# Substitutions in a minibinder against a Halomonas DUF1311 domain-containing protein

The starting design was a helical minibinder of 76 residues, modelled against the helices and adjoining loops of a DUF1311 domain-containing protein from Halomonas.

Target sequence: MNYIVGLILTFATLPAFASDTAQDCENAMSTMEINQCAQLELGTAEADMQRYLDAVLNEHEADAALVESIQQAQESWEGYRQAHCDAVYTQWRDGTIRGVMSLSCKKQLTQARTHTLWESFLVTMEGESLLPEPEH

Starting binder sequence: MEELIEKLKATLKHEFGFGEYRLEIAEKALKYLKENNKPISLKSSKEAYEKLAKNMQSKEDQARFFAMKLIELAKQ

Co-folded model of the target and the binder:
Amino acid sequence: MNYIVGLILTFATLPAFASDTAQDCENAMSTMEINQCAQLELGTAEADMQRYLDAVLNEHEADAALVESIQQAQESWEGYRQAHCDAVYTQWRDGTIRGVMSLSCKKQLTQARTHTLWESFLVTMEGESLLPEPEH
Amino acid sequence: MEELIEKLKATLKHEFGFGEYRLEIAEKALKYLKENNKPISLKSSKEAYEKLAKNMQSKEDQARFFAMKLIELAKQ
Repeated sequence: MNYIVGLILTFATLPAFASDTAQDCENAMSTMEINQCAQLELGTAEADMQRYLDAVLNEHEADAALVESIQQAQESWEGYRQAHCDAVYTQWRDGTIRGVMSLSCKKQLTQARTHTLWESFLVTMEGESLLPEPEH
Repeated sequence: MEELIEKLKATLKHEFGFGEYRLEIAEKALKYLKENNKPISLKSSKEAYEKLAKNMQSKEDQARFFAMKLIELAKQ
């Protein structure tokens, strides 16, 4: 990949616009704006999931078998997300918004995965947790 | 009213690929807005559609595309 370093720098600037873009996304009114917002919202959901996954792996770092099992589950879930949202893309194949529908599908599954990671691995038997319950 | 409904349904179907059930939701949402004197705005149009589509996973995206086209057509 000839431009990986350049793309990383480009992605670093996108988070700086996320709050302003979040304002624009509430009022997105064109197919182009809605598509751009769907991409940004997916990226935000993926970053949030990674933050929770990192916390899960850190919390359980002394249990190598559990860490490996969680990582294997995450890999399987990523395959599931792709396959399911490909089906959504197929469902909407006759129109111009299938990309938005697939991106929104991935966002919703990613938000649900974040919650599952939290409830399964970050909540103690006494109901305490290192990170708040995800809002999704 | 009938002409706006038919233009809206045709556009949602042929541009966005809305199926028959979603077109019925769109028609009902537009009728609700008119019958209750709600403005044709992004907020009120989305709310009307989402209320009728409440069990659908993609309801927010559907509602936004519905509102966008309704607002566009209502300006004509």

The binder's fourth helix supplied much of the interface. Its Phe65 lay against target Thr31, Ile34, Ile97, Val100 and Met101, with binder Asp61, Arg64 and Met68 alongside. Binder Phe18, Arg22 and Gln62 gathered around target Trp92. On the first helix, Glu15 hydrogen-bonded through its backbone to target Thr96 and Phe16 touched target Ile97, while Leu42 on the third helix met target Asn27 and Met29.

All structures, and every gain, loss or lack of change described here, were estimated by computation rather than measured. Each mutant was compared with the parent sequence, the best design up to that point, and replaced it only if predicted to be better.

## Q57F+S58N

The Q57F+S58N mutant was expected to bind the target more tightly than the parent sequence. In a binder loop, Gln57 had offered only a backbone hydrogen bond to target Gln108. Phe57 kept that bond and settled against target Cys105, Gln108 and Leu109, while Asn58 rested on target Met101, which Ser58 had only grazed. Fuller coverage of this target helix probably helped, although the comparison did not separate the substitutions. Both were carried forward.

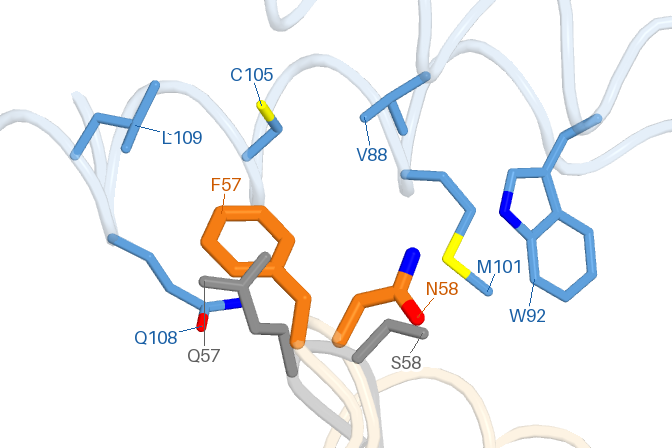
Q57F+S58N, with old side chains in gray, new ones in orange, and target residues including Met101, Cys105, Gln108 and Leu109 in blue. The close-ups each come from a single predicted structure, whose polar contacts are dashed; the discussion ignores those that don't recur across predictions.

## Q62A

The next mutant assessed was Q62A, and its predicted binding was on par with that of the parent sequence. Gln62, on the fourth helix, had leaned on target Trp92, whereas alanine only brushed target Met101. Binder Asp61 gained contact with target Val100. The glutamine thus appeared dispensable, but its removal brought no advantage and was not adopted.

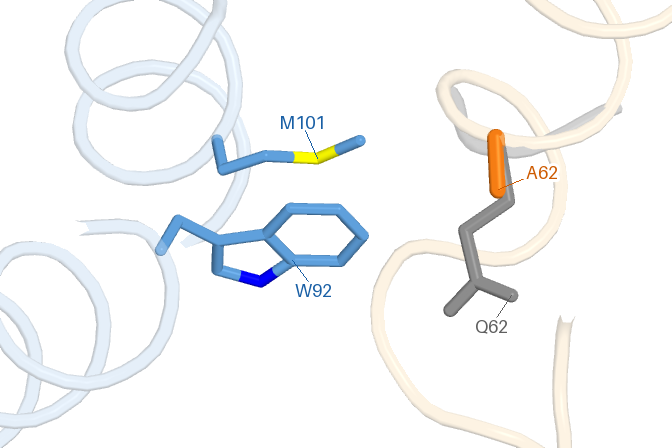
Q62A beside target Trp92 and Met101.

## R22D+F57N

When R22D+F57N was examined, modelled binding was diminished. On the second helix, the short Asp22 scarcely reached target Trp92, against which Arg22 had lain. Asn57 preserved the backbone hydrogen bond to target Gln108 but gave up the ring's packing against Cys105, Gln108 and Leu109. Either loss could have explained the decline.

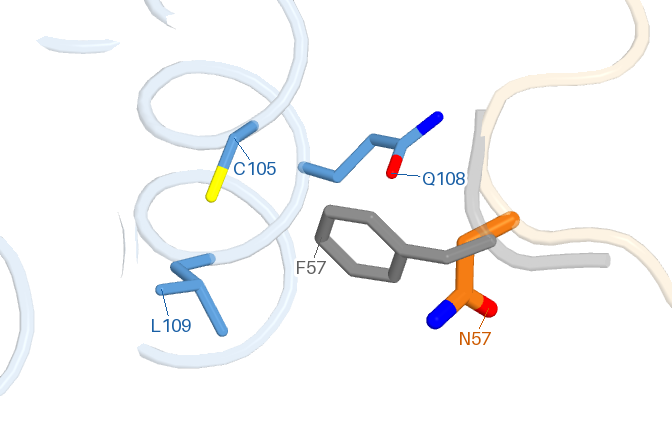
F57N beside target Cys105, Gln108 and Leu109.

## M68A

In the M68A mutant, predicted recognition of the target was improved over the parent sequence. Met68, on the fourth helix, had contacted target Met29 and Ser30, and alanine retained only Met29. A small, helix-favoring residue may have fitted more easily beside this target loop, but the contacts alone did not explain the gain. M68A was carried forward.

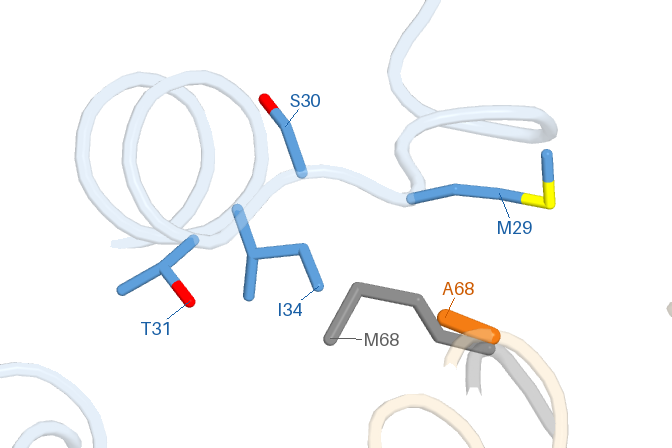
M68A with target Met29, Ser30, Thr31 and Ile34.

## E15W+R22F

The E15W+R22F mutant was predicted to bind far less tightly than the parent sequence. Trp15 paired its backbone with those of target Thr96 and Ile97, and Phe22 took over the arginine's contact with target Trp92. Binder His14 and Phe16 gained contacts with target Thr96 and Trp92, respectively, while binder Asp61 parted from target Met101. These mostly preserved or added contacts gave no clear reason for so large a decline.

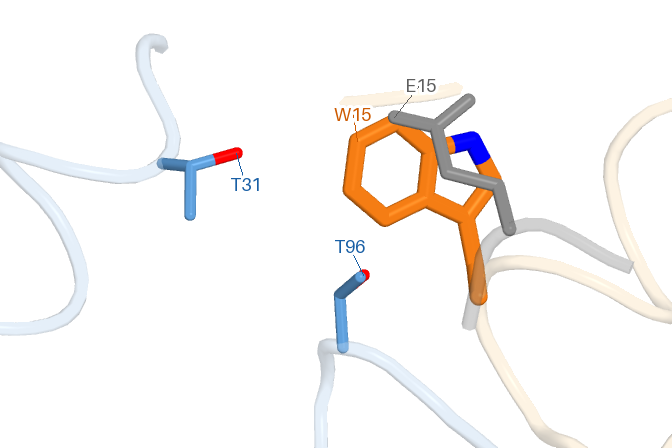
E15W near target Thr31 and Thr96.

## F18L+L42N

For F18L+L42N, computed binding was much weaker than that of the parent sequence. Phe18, in a binder loop, had rested on target Trp92, and Leu42 on target Asn27 and Met29. The mutant could not be placed reliably on the target, so its contacts were unknown. Losing an aromatic partner for the tryptophan, putting a polar amide beside the methionine, or both may have been responsible.

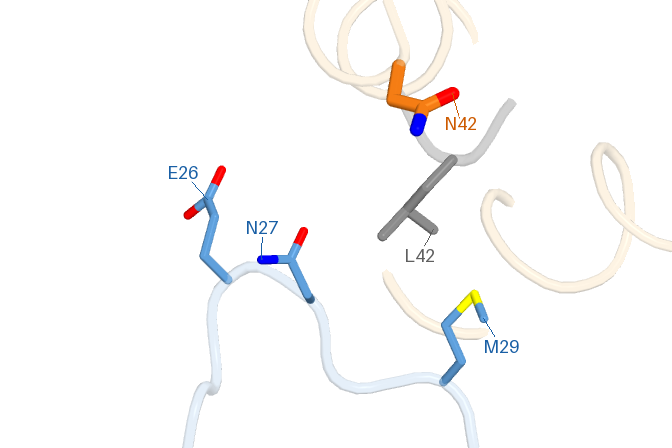
L42N, with the mutant overlaid on the earlier design's pose, near target Glu26, Asn27 and Met29.

## K34V+D61M

Here K34V+D61M was examined, and predicted binding was enhanced. Position 34, on the binder's second helix, made no consistent target contact before or after. Asp61 had touched target Met101 and hydrogen-bonded to Ser104, whereas Met61 spread across target Ile34, Val100, Met101 and Ser104. This largely nonpolar patch plausibly suited methionine better than a carboxylate, although a contribution from K34V could not be excluded.

Nearby, binder Phe57 now reached target His84, and Asn58 gained a backbone hydrogen bond to target Gln108. Binder Arg64 lost its hydrogen bonds to the backbone of target Glu26 and Ala28. Both substitutions entered the parent sequence.

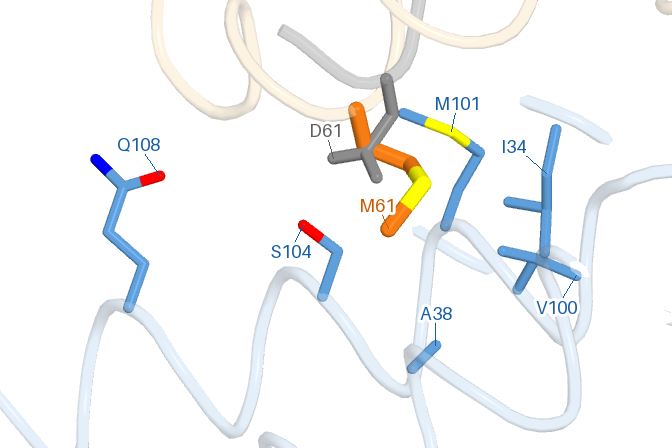
D61M among target residues including Ile34, Val100, Met101 and Ser104.

## N58S

In the N58S mutant, modelled recognition was poorer than in the parent sequence. Asn58 had packed against target Met101 and Ser104, hydrogen-bonding to Ser104 and to the Met101 backbone. Serine kept only the backbone bond to target Gln108, and binder Arg64 lost contact with target Ile34. This reversion isolated the value of asparagine, whose longer amide side chain probably reached partners that a hydroxyl could not.

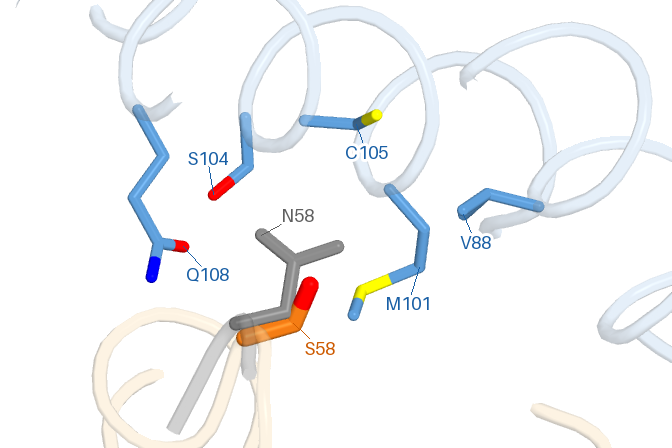
N58S with target residues including Met101, Ser104 and Gln108.

## R22F+F65W

The R22F+F65W mutant was expected to bind less tightly than the parent sequence. Phe22 touched target Gln91 as well as Trp92, and Trp65 met the same target residues as Phe65: Thr31, Ile34, Ile97 and Val100. However, binder Met61 and Arg64 both lost contact with target Ile34. The larger indole may have displaced its neighbors, but its effect was not separated from that of R22F.

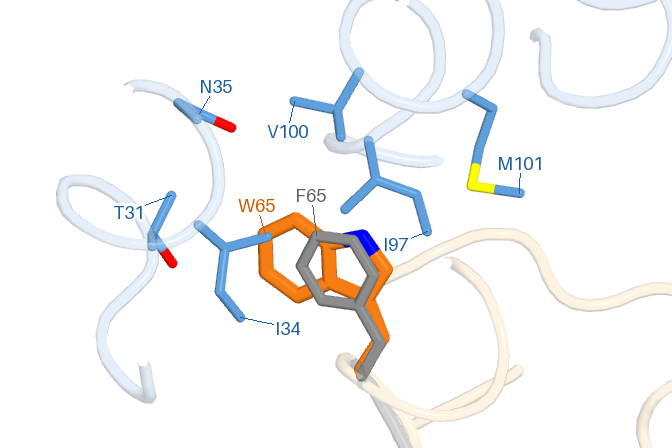
F65W among target residues including Thr31, Ile34, Ile97 and Val100.

## F16E

The mutant assessed next was F16E, and its predicted binding was far weaker than that of the parent sequence. Glu16 still touched target Ile97, as Phe16 had, while binder Arg64 lost contact with target Ile34. The likely cost was chemical: a carboxylate held against isoleucine gives up water without finding a polar partner.

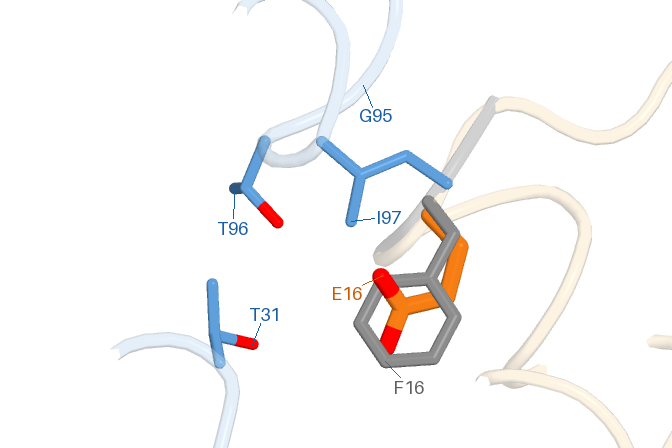
F16E beside target Thr31, Gly95, Thr96 and Ile97.

## F16V+M61E

When F16V+M61E was examined, computed binding was greatly diminished. Val16 stayed against target Ile97 with a smaller side chain. Glu61 formed a hydrogen bond to target Ser104 and a salt bridge with Lys107, but left Ile34 and lay near the like-charged Glu41. Binder Phe57 also lost target His84 and Leu109. The new polar contacts, including restored bonds from binder Arg64 to the target backbone, apparently could not offset the repulsion and reduced nonpolar packing.

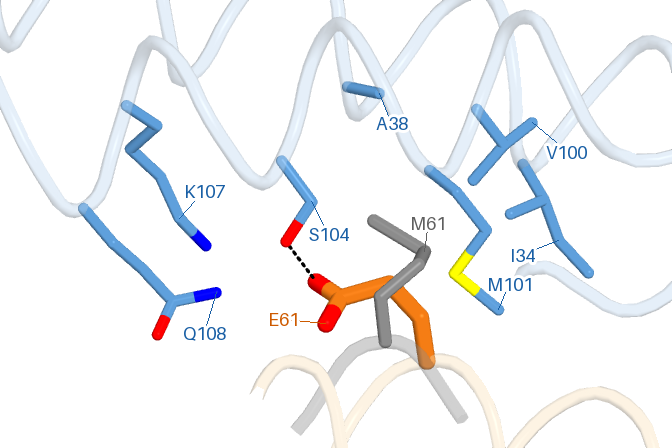
M61E with target residues including Ile34, Ser104 and Lys107.

## G17A+M61F

In the G17A+M61F mutant, predicted recognition was about equal to that of the parent sequence. Ala17, in a binder loop, rested on target Asp94, which glycine had only skimmed. Phe61 kept the methionine's partners and added target Ala38, while binder Arg64 lost target Ile34. The patch seemed to accept another large hydrophobic residue, at least alongside G17A. Neither substitution was retained.

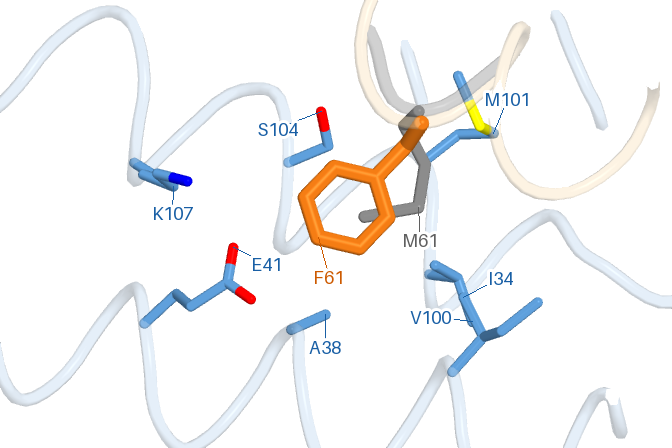
M61F among target residues including Ile34, Ala38, Val100 and Met101.

## F16L+F57I

The F16L+F57I mutant was predicted to bind less tightly than the parent sequence. Leu16 maintained the contact with target Ile97. Ile57 hardly reached target Gln108 and abandoned His84, Cys105 and Leu109, suggesting that a shorter, branched side chain could not span the surface covered by the ring. F16L may also have contributed.

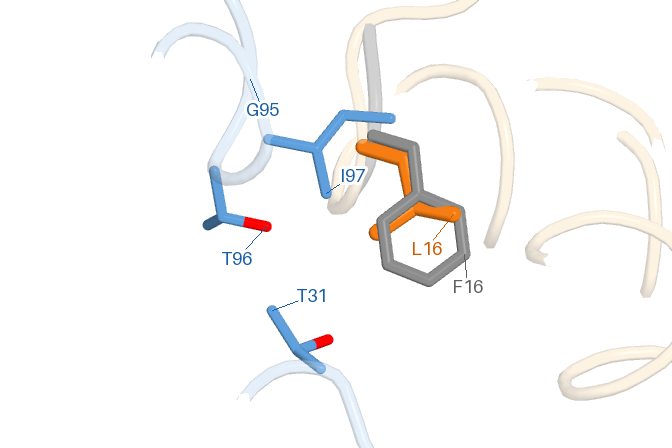
F16L near target Thr31, Gly95, Thr96 and Ile97.

## F57M

For F57M, modelled binding was weaker than that of the parent sequence. Met57 lay against target Cys105, Gln108 and Leu109 but missed His84. Binder Asn58 lost its hydrogen bonds to target Met101 and Gln108, and binder Arg64 lost a salt bridge that it made with target Glu41 in the parent sequence. A rigid ring may have seated this loop better than flexible methionine did.

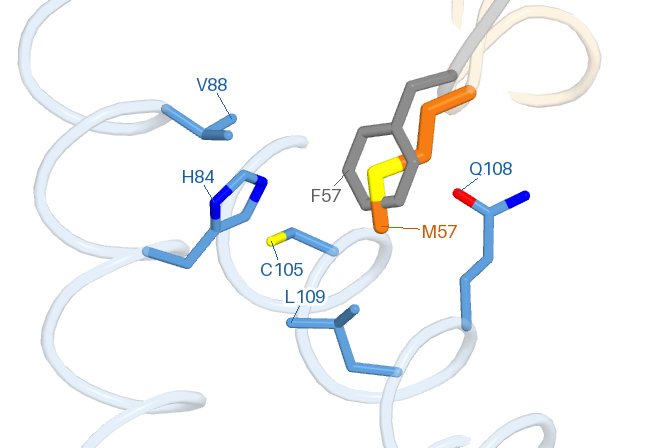
F57M with target His84, Val88, Cys105, Gln108 and Leu109.

## M61E

Here M61E was examined alone, and it diminished predicted binding. Glu61 retained target Val100, Met101 and Ser104, but again lost Ile34 and brought negative charge close to Glu41. Binder Phe57 again parted from target His84 and Leu109. This supported a preference for a nonpolar residue at position 61. The decline was smaller than for F16V+M61E, implying that F16V had added a cost of its own.

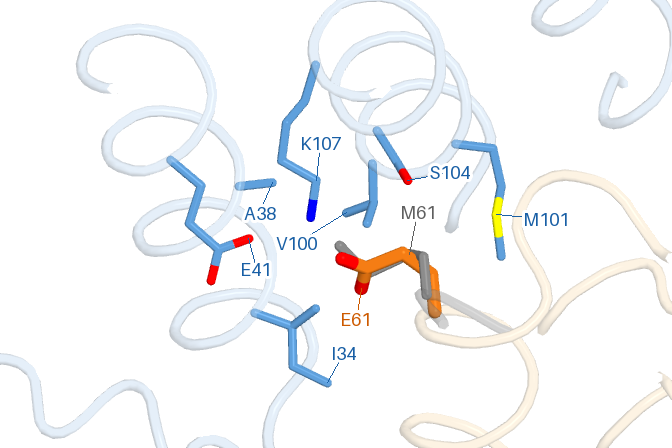
M61E beside target residues including Ile34, Glu41, Val100 and Lys107.

## G17Q+R64E

In the G17Q+R64E mutant, computed recognition was far poorer than in the parent sequence. Unlike glycine, Gln17 hydrogen-bonded to the backbone of target Gln91, Asp94 and Gly95 and pressed against Trp92 and Asp94. Glu64 still touched target Ile34 but lost the arginine's salt bridge with Glu41, along with its like-charge approach to Lys107. Binder Phe57 and Gln62 lost target His84 and Trp92, respectively. The charge reversal was a plausible cause, although glutamine could also have strained the binder loop.

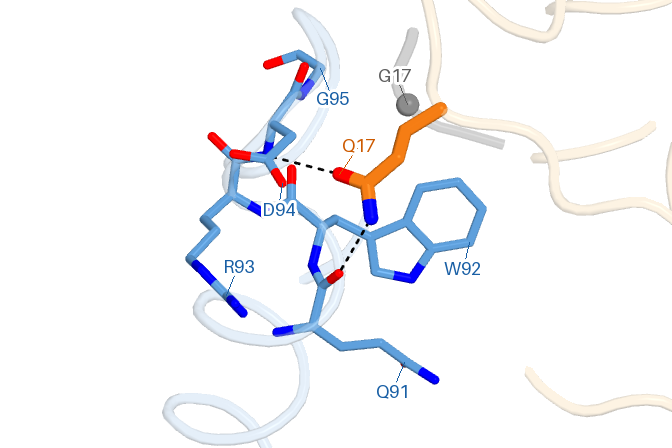
G17Q beside target Gln91, Trp92, Arg93, Asp94 and Gly95.

## The final design and the target's preferences

The best design carried K34V+Q57F+S58N+D61M+M68A. It was predicted to bind far better than the starting design, with a confidently modelled interface.

Final binder sequence: MEELIEKLKATLKHEFGFGEYRLEIAEKALKYLVENNKPISLKSSKEAYEKLAKNMFNKEMQARFFAAKLIELAKQ

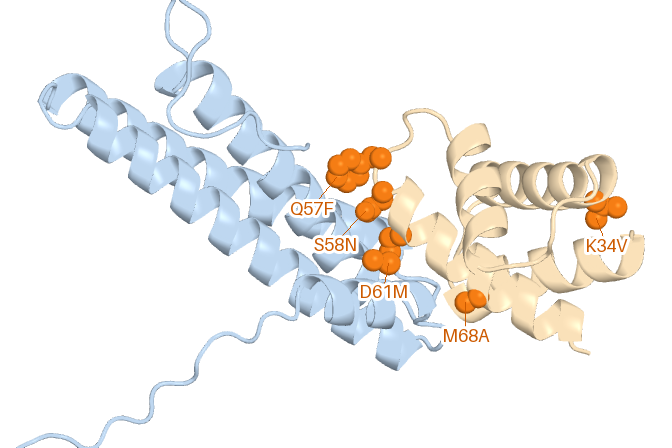
The final complex, with the target in pale blue, the binder in pale orange, and side chains that differ from the start as orange spheres.

The predictions favored a binder that covered the target's nonpolar patches with closely fitting side chains. They preferred phenylalanine at binder position 57, against target His84, Cys105, Gln108 and Leu109, and a hydrogen-bonding asparagine at 58. Position 61 suited a large hydrophobic residue, methionine or possibly phenylalanine, over target Ile34, Val100 and Met101. Phenylalanine was favored at 16, against target Ile97, and the small alanine at 68, beside target Met29.

The predictions also supported keeping binder Glu15, Phe18, Arg22, Leu42, Arg64 and Phe65, though these were changed only in double mutants, while Gln62 appeared tolerant. They disfavored acidic residues at 16 and 61, serine at 58, and the nonaromatic replacements tried at 57. Added bulk or extra hydrogen bonds did not reliably improve predicted binding when neighboring contacts were lost in exchange.